Substitutions in a minibinder against a phage head-tail joining protein

A tryptophan on a strand of the target, a phage head-tail joining protein, was the most distinctive residue of the site covered by this 78-residue helical minibinder.

Target sequence: MTGRIKVIRKKTEVVDGRRQQVSSTFYECWCEVQDLATNEKYTALQTGLENTIVFKVRNCKKIEEIRLNLKEFYAEYKGTEFKIYNASPMVSDNRRVLLKCRAGA

Starting binder sequence: SLRELKRELRYYFRLLKAAKNDPKKRKEIGVIMAKLIVKKMPARYHSEGMFLLWEIQDVADGEEPDEELEKRFNKIPN

Folding the sequences together gives this model.
């Protein structure tokens, strides 16, 4: 299923001597929306990662930055924000990356 | 069908070329092309459709059109 996501970057910054979370749109792109593979679903259930969605996106410099700084990044899809917990290139085609995400942050 | 999509996109590829110095118009054209690809790309060519969408997104976001993009797309068998 073809979809569109915004990748949101959240950072804690000091503004006027106070700590605050600053959010910005880091990247916006078309994606393929899919579920985890069946074996990954079983592992996710065992580890408490039930509400998982996967976005297949183009591998590019923006995705490299996301992969290197995963803790800062979220994916917004149809108004719902998901935490990105993995950004792996596909084994069969390294031009694509799977953004594995979970709801309920 | 893919044949019909190629015909429709040919028109918009020409409009993109004519609008190379007008980023606002390129964005408008890119949105139209993206909708056509989403609606009409055959399921057997879903992967090729996704890469075309990503390329059109780059053009709509202000990058210069890839002169070979249309040729690569048209080589896909009907």
């Amino acid at each position: 299923m073809t979809g569109r996501i915004k990748v949101i970057r959240k950072k804690t910054e000091v503004v006027d001597g106070r700590r605050q979370q600053v959010s910005s749109t880091f990247y916006e792109c078309w994606c393929e929306v899919q579920d985890l593979a069946t074996n990954e679903k079983y592992t996710a259930l065992q580890t408490g990662l039930e509400n998982t969605i996967v976005f297949k996106v183009r591998n590019c410099k923006k995705i490299e930055e996301i992969r290197l700084n995963l803790k800062e990044f979220y994916a917004e899809y149809k108004g719902t924000e998901f935490k990105i917990y993995n950004a792996s290139p596909m084994v069969s085609d390294n031009r694509r990356v799977l953004l594995k995400c979970r709801a309920g942050a | 069908s893919l044949r019909e999509l190629k015909r429709e996109l040919r028109y918009y590829f020409r409009l993109l070329k004519a609008a190379k110095n007008d980023p606002k118009k390129r964005k408008e054209i890119g949105v139209i092309m993206a909708k056509l690809i989403v609606k009409k790309m055959p399921a057997r060519y879903h992967s090729e459709g996704m890469f075309l969408l990503w390329e059109i997104q780059d053009v709509a976001d202000g990058e210069e059109p890839d002169e070979e993009l249309e040729k690569r797309f048209n080589k896909i068998p009907n």

All structures and outcomes here were predicted by computation, and none was measured.

At the start, that tryptophan, target W30, lay against A34 and V38 of the binder's helix 2 and M50, L53, W54 and Q57 of its helix 3. Helix 3 also reached target E32, R58, R95 and R96. Each variant was made from the best design so far, the incumbent, and compared with it. Residues below belong to the binder unless marked as the target's.

1. The first substitution was F to Q at position 51, where the phenyl ring had rested against target R95 and R96. It was predicted to be neutral, and the starting design remained the incumbent. Q51 hydrogen-bonded to target R96, so a polar contact apparently made up for the lost packing.

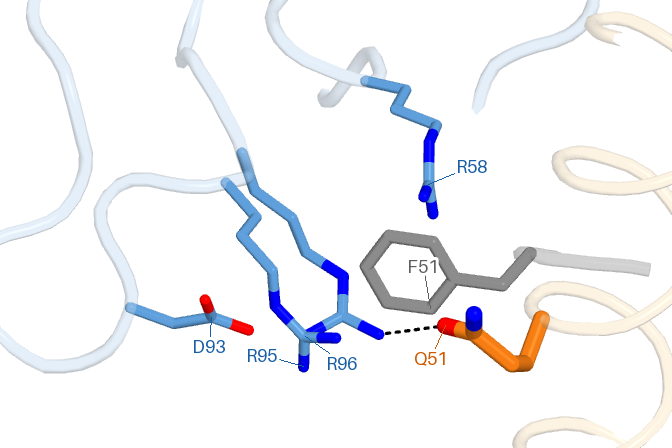
F to Q at position 51, with the old side chain gray, the new one orange, and target R58, D93, R95 and R96 blue. Only one of the repeated predictions is pictured each time, with dashes for its possible hydrogen bonds; some don't hold up in repeat predictions, and the text doesn't count them.

2. H to N at position 46 replaced a helix 3 histidine that lay against target E32 and hydrogen-bonded to it. The variant was a far poorer predicted binder and was dropped. It could not be placed reliably on the target; perhaps asparagine lacked the reach and packing surface of a ring.

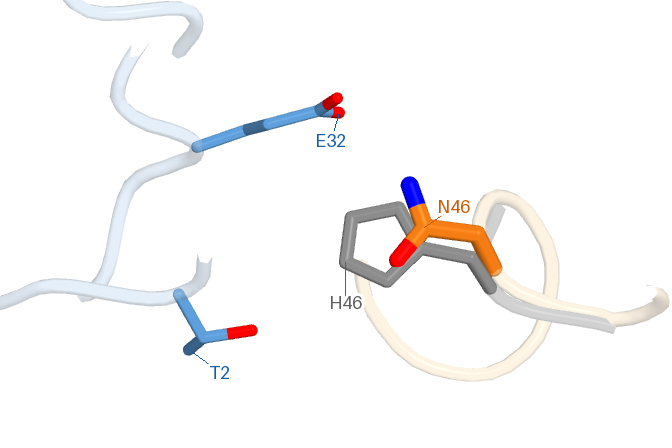
H to N at position 46, overlaid on the earlier pose beside target T2 and E32.

3. Q to Y at position 57 changed a residue that touched target C29 and W30 and hydrogen-bonded to the latter's backbone. Predicted binding diminished sharply, and Q57 stayed. No convincing complex emerged, possibly because a bulky, rigid tyrosine could not fit where the slender glutamine met the strand.

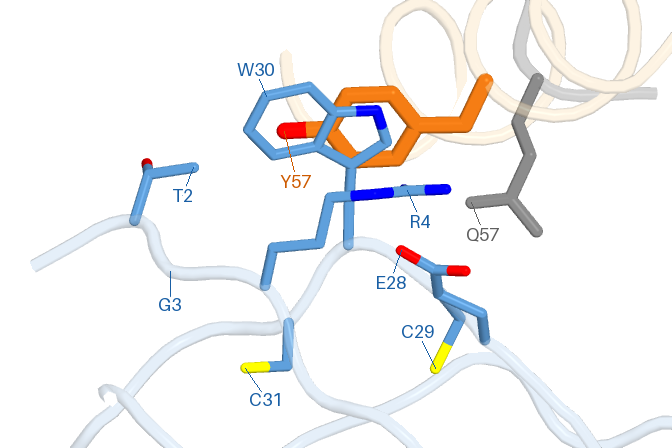
Q to Y at position 57, overlaid on the earlier pose near target E28, C29 and W30.

4. This variant combined F to E at position 51, which faced target R95 and R96, with L to I at position 53, which touched target W30. It was predicted to bind far better and became the incumbent. E51 formed a salt bridge with target R96, I53 stayed against target W30, and K35 took over from V38 on that ring. An acid beside arginines was an appealing explanation, but neither substitution was made alone, so the credit could not be divided.

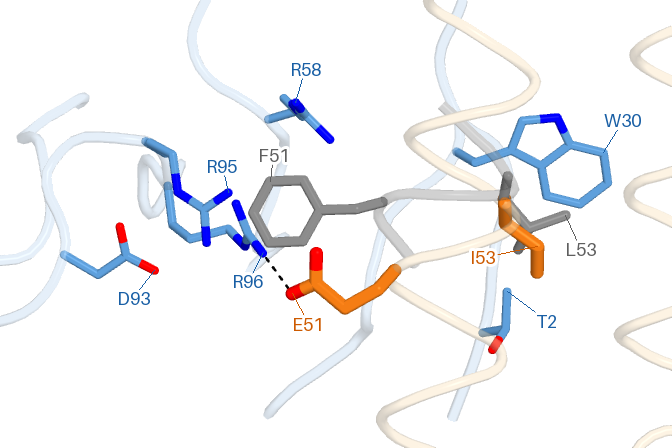
F to E at position 51 and L to I at position 53, with target W30, R95 and R96.

5. In helix 2, K to H at position 27 removed a lysine that paired with target E28 but sat near the like charge of target R4. Predicted binding was essentially unchanged, and K27 was retained. H27 only grazed target R4, suggesting that the lost attraction and the relieved repulsion roughly cancelled.

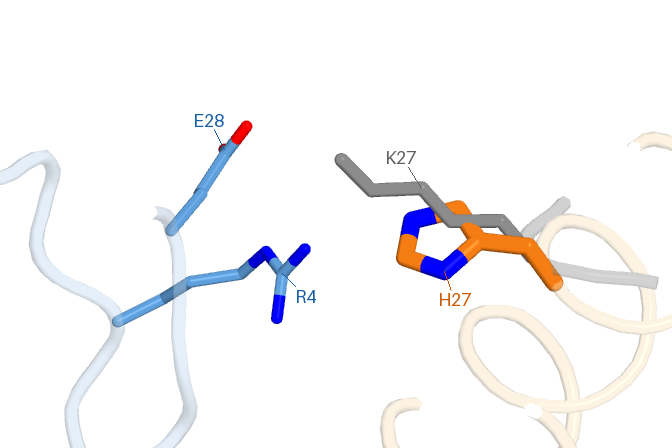
K to H at position 27, with target R4 and E28.

6. I to V at position 53 trimmed a side chain lying on target W30. This was predicted to be deleterious, so I53 was kept. Valine still reached the indole but, being one carbon smaller, probably covered it less snugly.

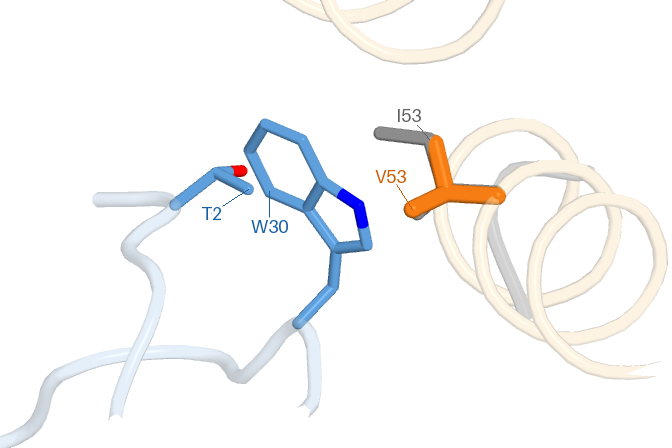
I to V at position 53, with target T2 and W30.

7. H to Y at position 46 exchanged a histidine that, in this incumbent, only brushed target M1, T2 and E32. The substitution was predicted to be neutral and was not adopted. Y46 lay against target M1 and E32 and hydrogen-bonded to the former's backbone. Taken with the asparagine result, this suggested that a ring mattered more here than a particular hydrogen bond.

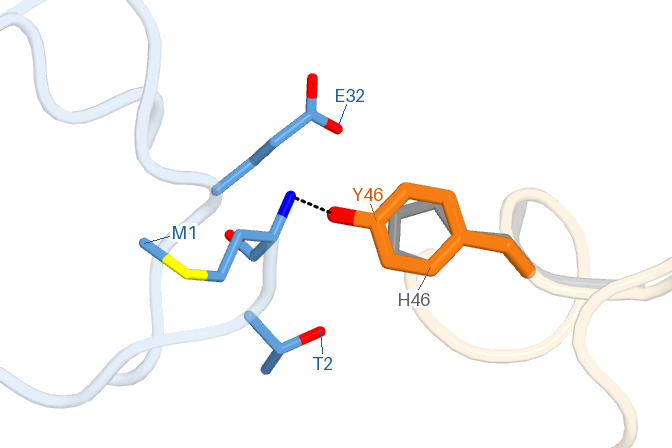
H to Y at position 46, with target M1, T2 and E32.

8. W to Q at position 54 took out an indole that nestled among target K56, V57, R58 and R96 and hydrogen-bonded to the backbone of target W30. The variant was predicted to bind far worse and was discarded. Its binding mode was uncertain. Glutamine can also donate a hydrogen bond, but presumably could not replace so broad a packing surface.

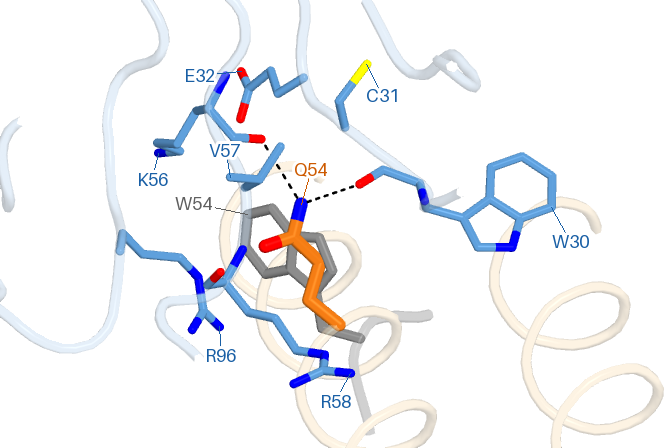
W to Q at position 54, with target W30, K56, V57, R58 and R96.

9. E to Y at position 51 replaced the acid paired with target R96. The result was a poorer predicted binder, and E51 stayed. Tyrosine leaned on target R96 and hydrogen-bonded to both it and target D93, yet these contacts seemed worth less than a negative charge beside the arginines.

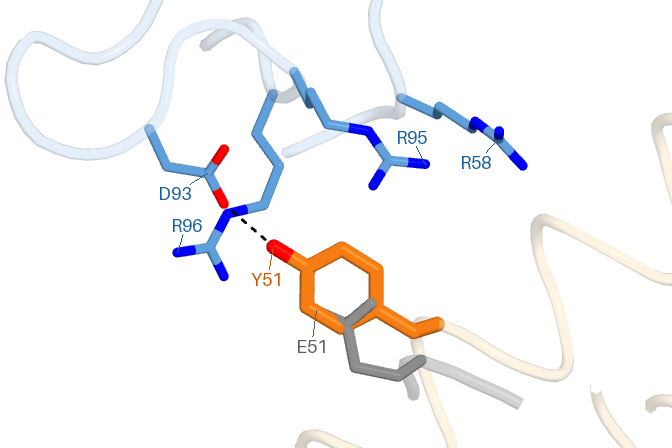
E to Y at position 51, with target D93, R95 and R96.

10. E to Q at position 55 neutralized a helix 3 glutamate that formed a salt bridge with target R58. The variant was predicted to bind about as well, leaving the incumbent in place. Q55 hardly reached the arginine, so that particular bridge had probably contributed little.

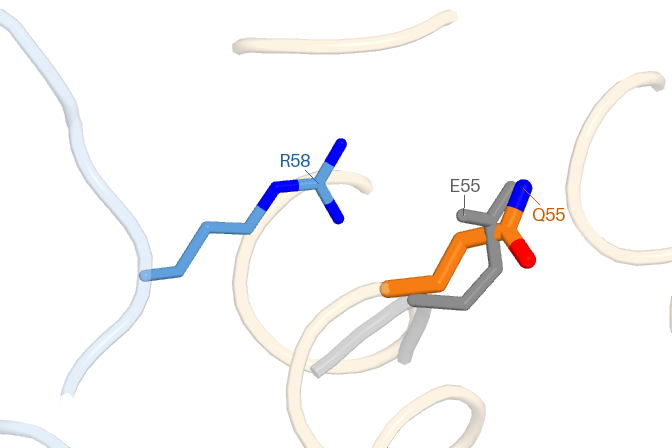
E to Q at position 55, with target R58.

11. V to N at position 38 put an amide where a helix 2 valine touched target T2. It was predicted to diminish binding and was set aside. N38 kept that contact, and H46 regained its hydrogen bond to target E32. The loss may have reflected the cost of partly burying a polar group.

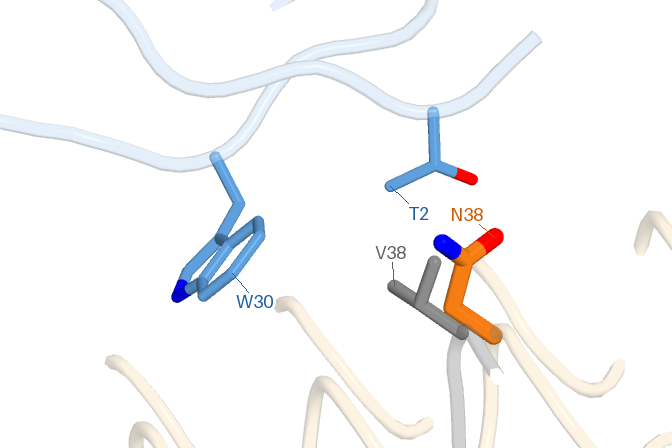
V to N at position 38, with target T2 and W30.

12. E to D at position 63 shortened a loop residue that had no consistent contact with the target. This was predicted to be beneficial, and the variant became the incumbent. D63 formed a salt bridge with target R58. Elsewhere, E51 paired with target R95, while H46 hydrogen-bonded to target E32 and Q57 to the backbone of target E28. Since the charge was unchanged, better placement of the carboxylate was the likely cause.

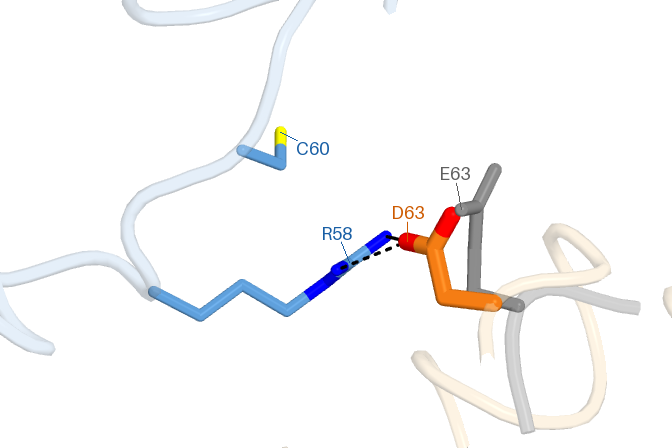
E to D at position 63, with target R58 and C60.

13. V to N at position 38 came together with D to Y at position 63, altering the contact with target T2 and the salt bridge to target R58. The pair was predicted to be strongly deleterious and was rejected. No dependable bound arrangement was found. N38 had been unfavorable alone, and losing the loop's acid plausibly compounded the damage.

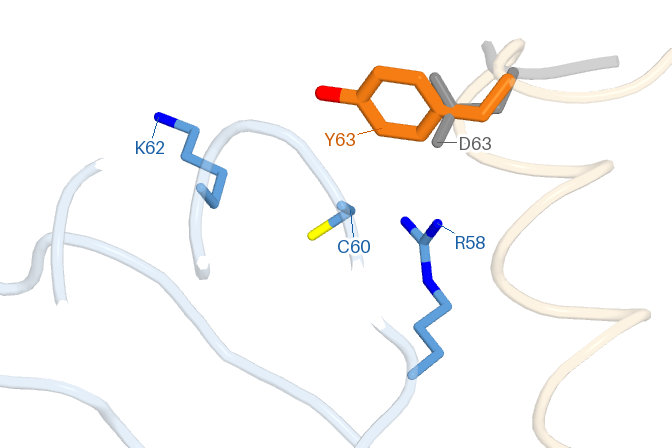
D to Y at position 63, overlaid on the earlier pose near target R58, C60 and K62.

14. H to N at position 46 was paired with W to E at position 54. The histidine had hydrogen-bonded to target E32, and the tryptophan had contacted target W30, E32, K56, V57, R58 and R96. This variant was a much poorer predicted binder and went no further. It gave no trustworthy complex, echoing the earlier removal of each ring. An acid near the arginines evidently did not rescue it, though the two effects could not be separated.

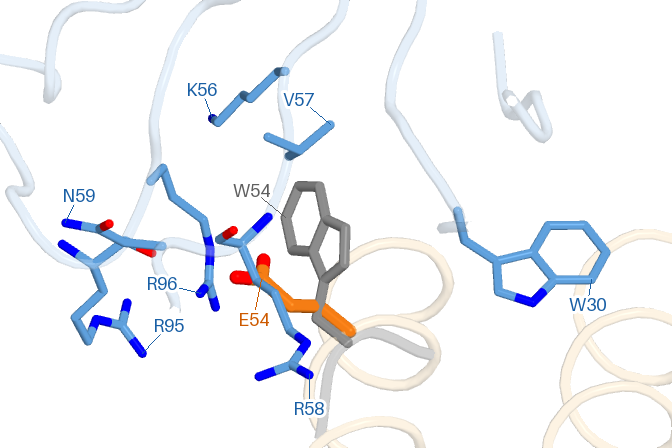
W to E at position 54, overlaid on the earlier pose among target W30, K56, R58 and R96.

15. E to A at position 55 removed a glutamate that by now had no lasting contact with the target. The substitution was predicted to boost binding and was carried forward. A55 made no stable contact either. Q57 lost its hydrogen bond to the backbone of target W30, D58 stopped packing against target R58, and R72 approached the like charge of target R95. These contacts did not explain the gain. Alanine's preference for helices might, which would also fit the neutral result with glutamine.

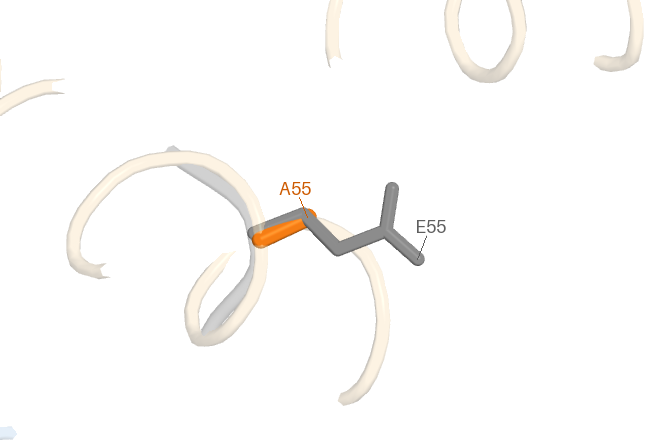
E to A at position 55, with no target residue near enough to draw.

16. V to W at position 31 accompanied Q to T at position 57. The valine had skimmed target R4 and W30, while the glutamine had touched target C29 and R58 and hydrogen-bonded to the backbone of target E28. Together they were predicted to diminish binding, and neither was kept. W31 spread over target R4, E28 and W30, but T57 retained only target R58, and W54 lost its hydrogen bond to the backbone of target W30. The added packing may not have repaid the lost bonds to the strand.

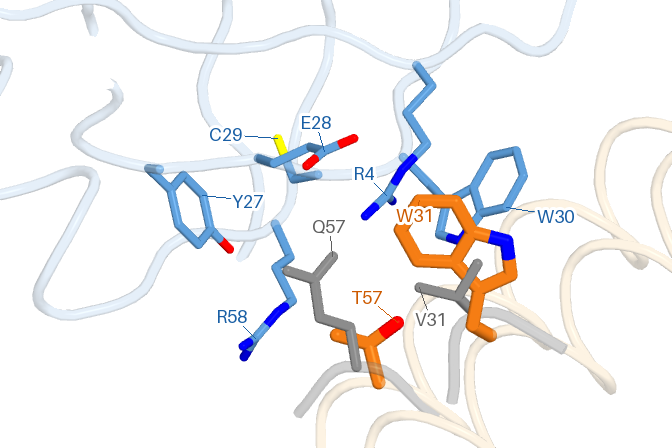
V to W at position 31 and Q to T at position 57, with target R4, E28, C29, W30 and R58.

17. M to R at position 50 and D to S at position 61 replaced a methionine lying on target T2 and C31 and an aspartate paired with target R58. The variant was predicted to bind much worse, so the incumbent stood. R50 formed a salt bridge with target E32, but H46 lost its hold on target M1 and E32, and S61 made no persistent contact. Arginine may have displaced the histidine while giving up methionine's packing, although the missing acid could also have contributed.

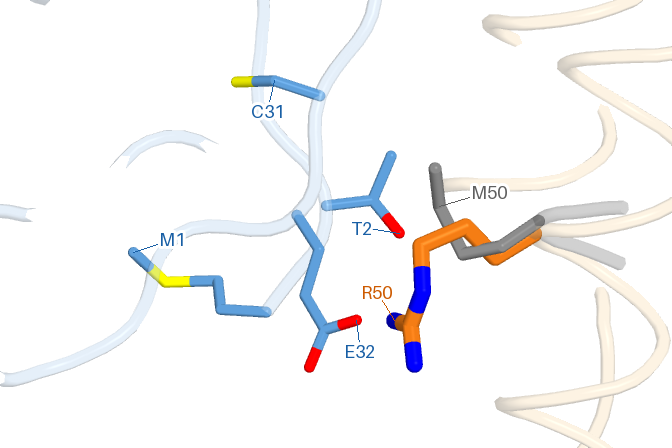
M to R at position 50, with target M1, T2, C31 and E32.

18. D to I at position 61 changed only that helix 3 partner of target R58. It was predicted to be deleterious, and D61 was retained. I61 did not engage the target, E51 lost its bridge to target R95, and Q57 left target R58 and shifted its backbone hydrogen bond from target E28 to W30. The aspartate's salt bridge probably helped to position the helix.

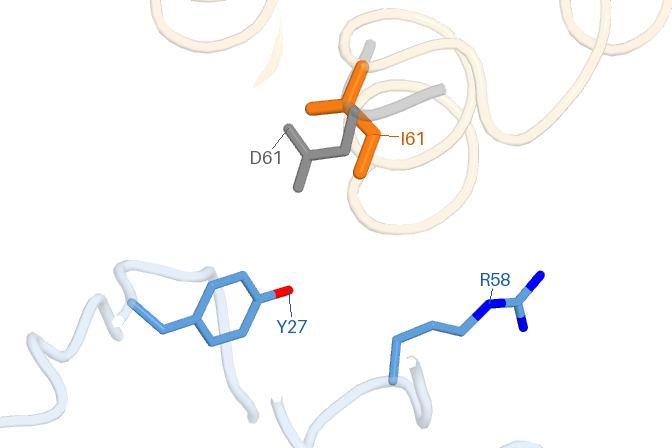
D to I at position 61, with target Y27 and R58.

The best design overall was variant 15, a far better predicted binder than the start, with a confidently modelled interface. It carried F to E at position 51, L to I at position 53, E to A at position 55 and E to D at position 63.

Final binder sequence: SLRELKRELRYYFRLLKAAKNDPKKRKEIGVIMAKLIVKKMPARYHSEGMELIWAIQDVADGDEPDEELEKRFNKIPN

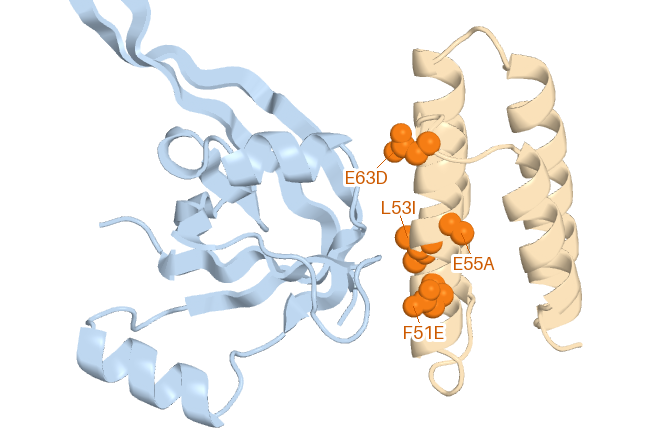
The final complex, with the target pale blue, the binder pale orange and the side chains that differ from the start as orange spheres.

The predictions favored a packed center with acids at its edge. A34, K35, V38 and I53 covered target W30, with valine preferred to asparagine at 38 and isoleucine to valine at 53, while M50 lay on target T2 and C31. Tryptophan at 54 and glutamine at 57 combined packing with hydrogen bonds to the target's backbone, and position 46 suited a ring, histidine or tyrosine, beside target E32. E51 met target R95 and R96, and D58, D61 and D63 gathered around target R58. Position 55, out of contact, did best as alanine. The changes to avoid, by these predictions, were replacing the rings at 46 or 54 with smaller polar groups, putting tyrosine at 57, and trading the acids at 51 or 61, and probably 63, for uncharged side chains.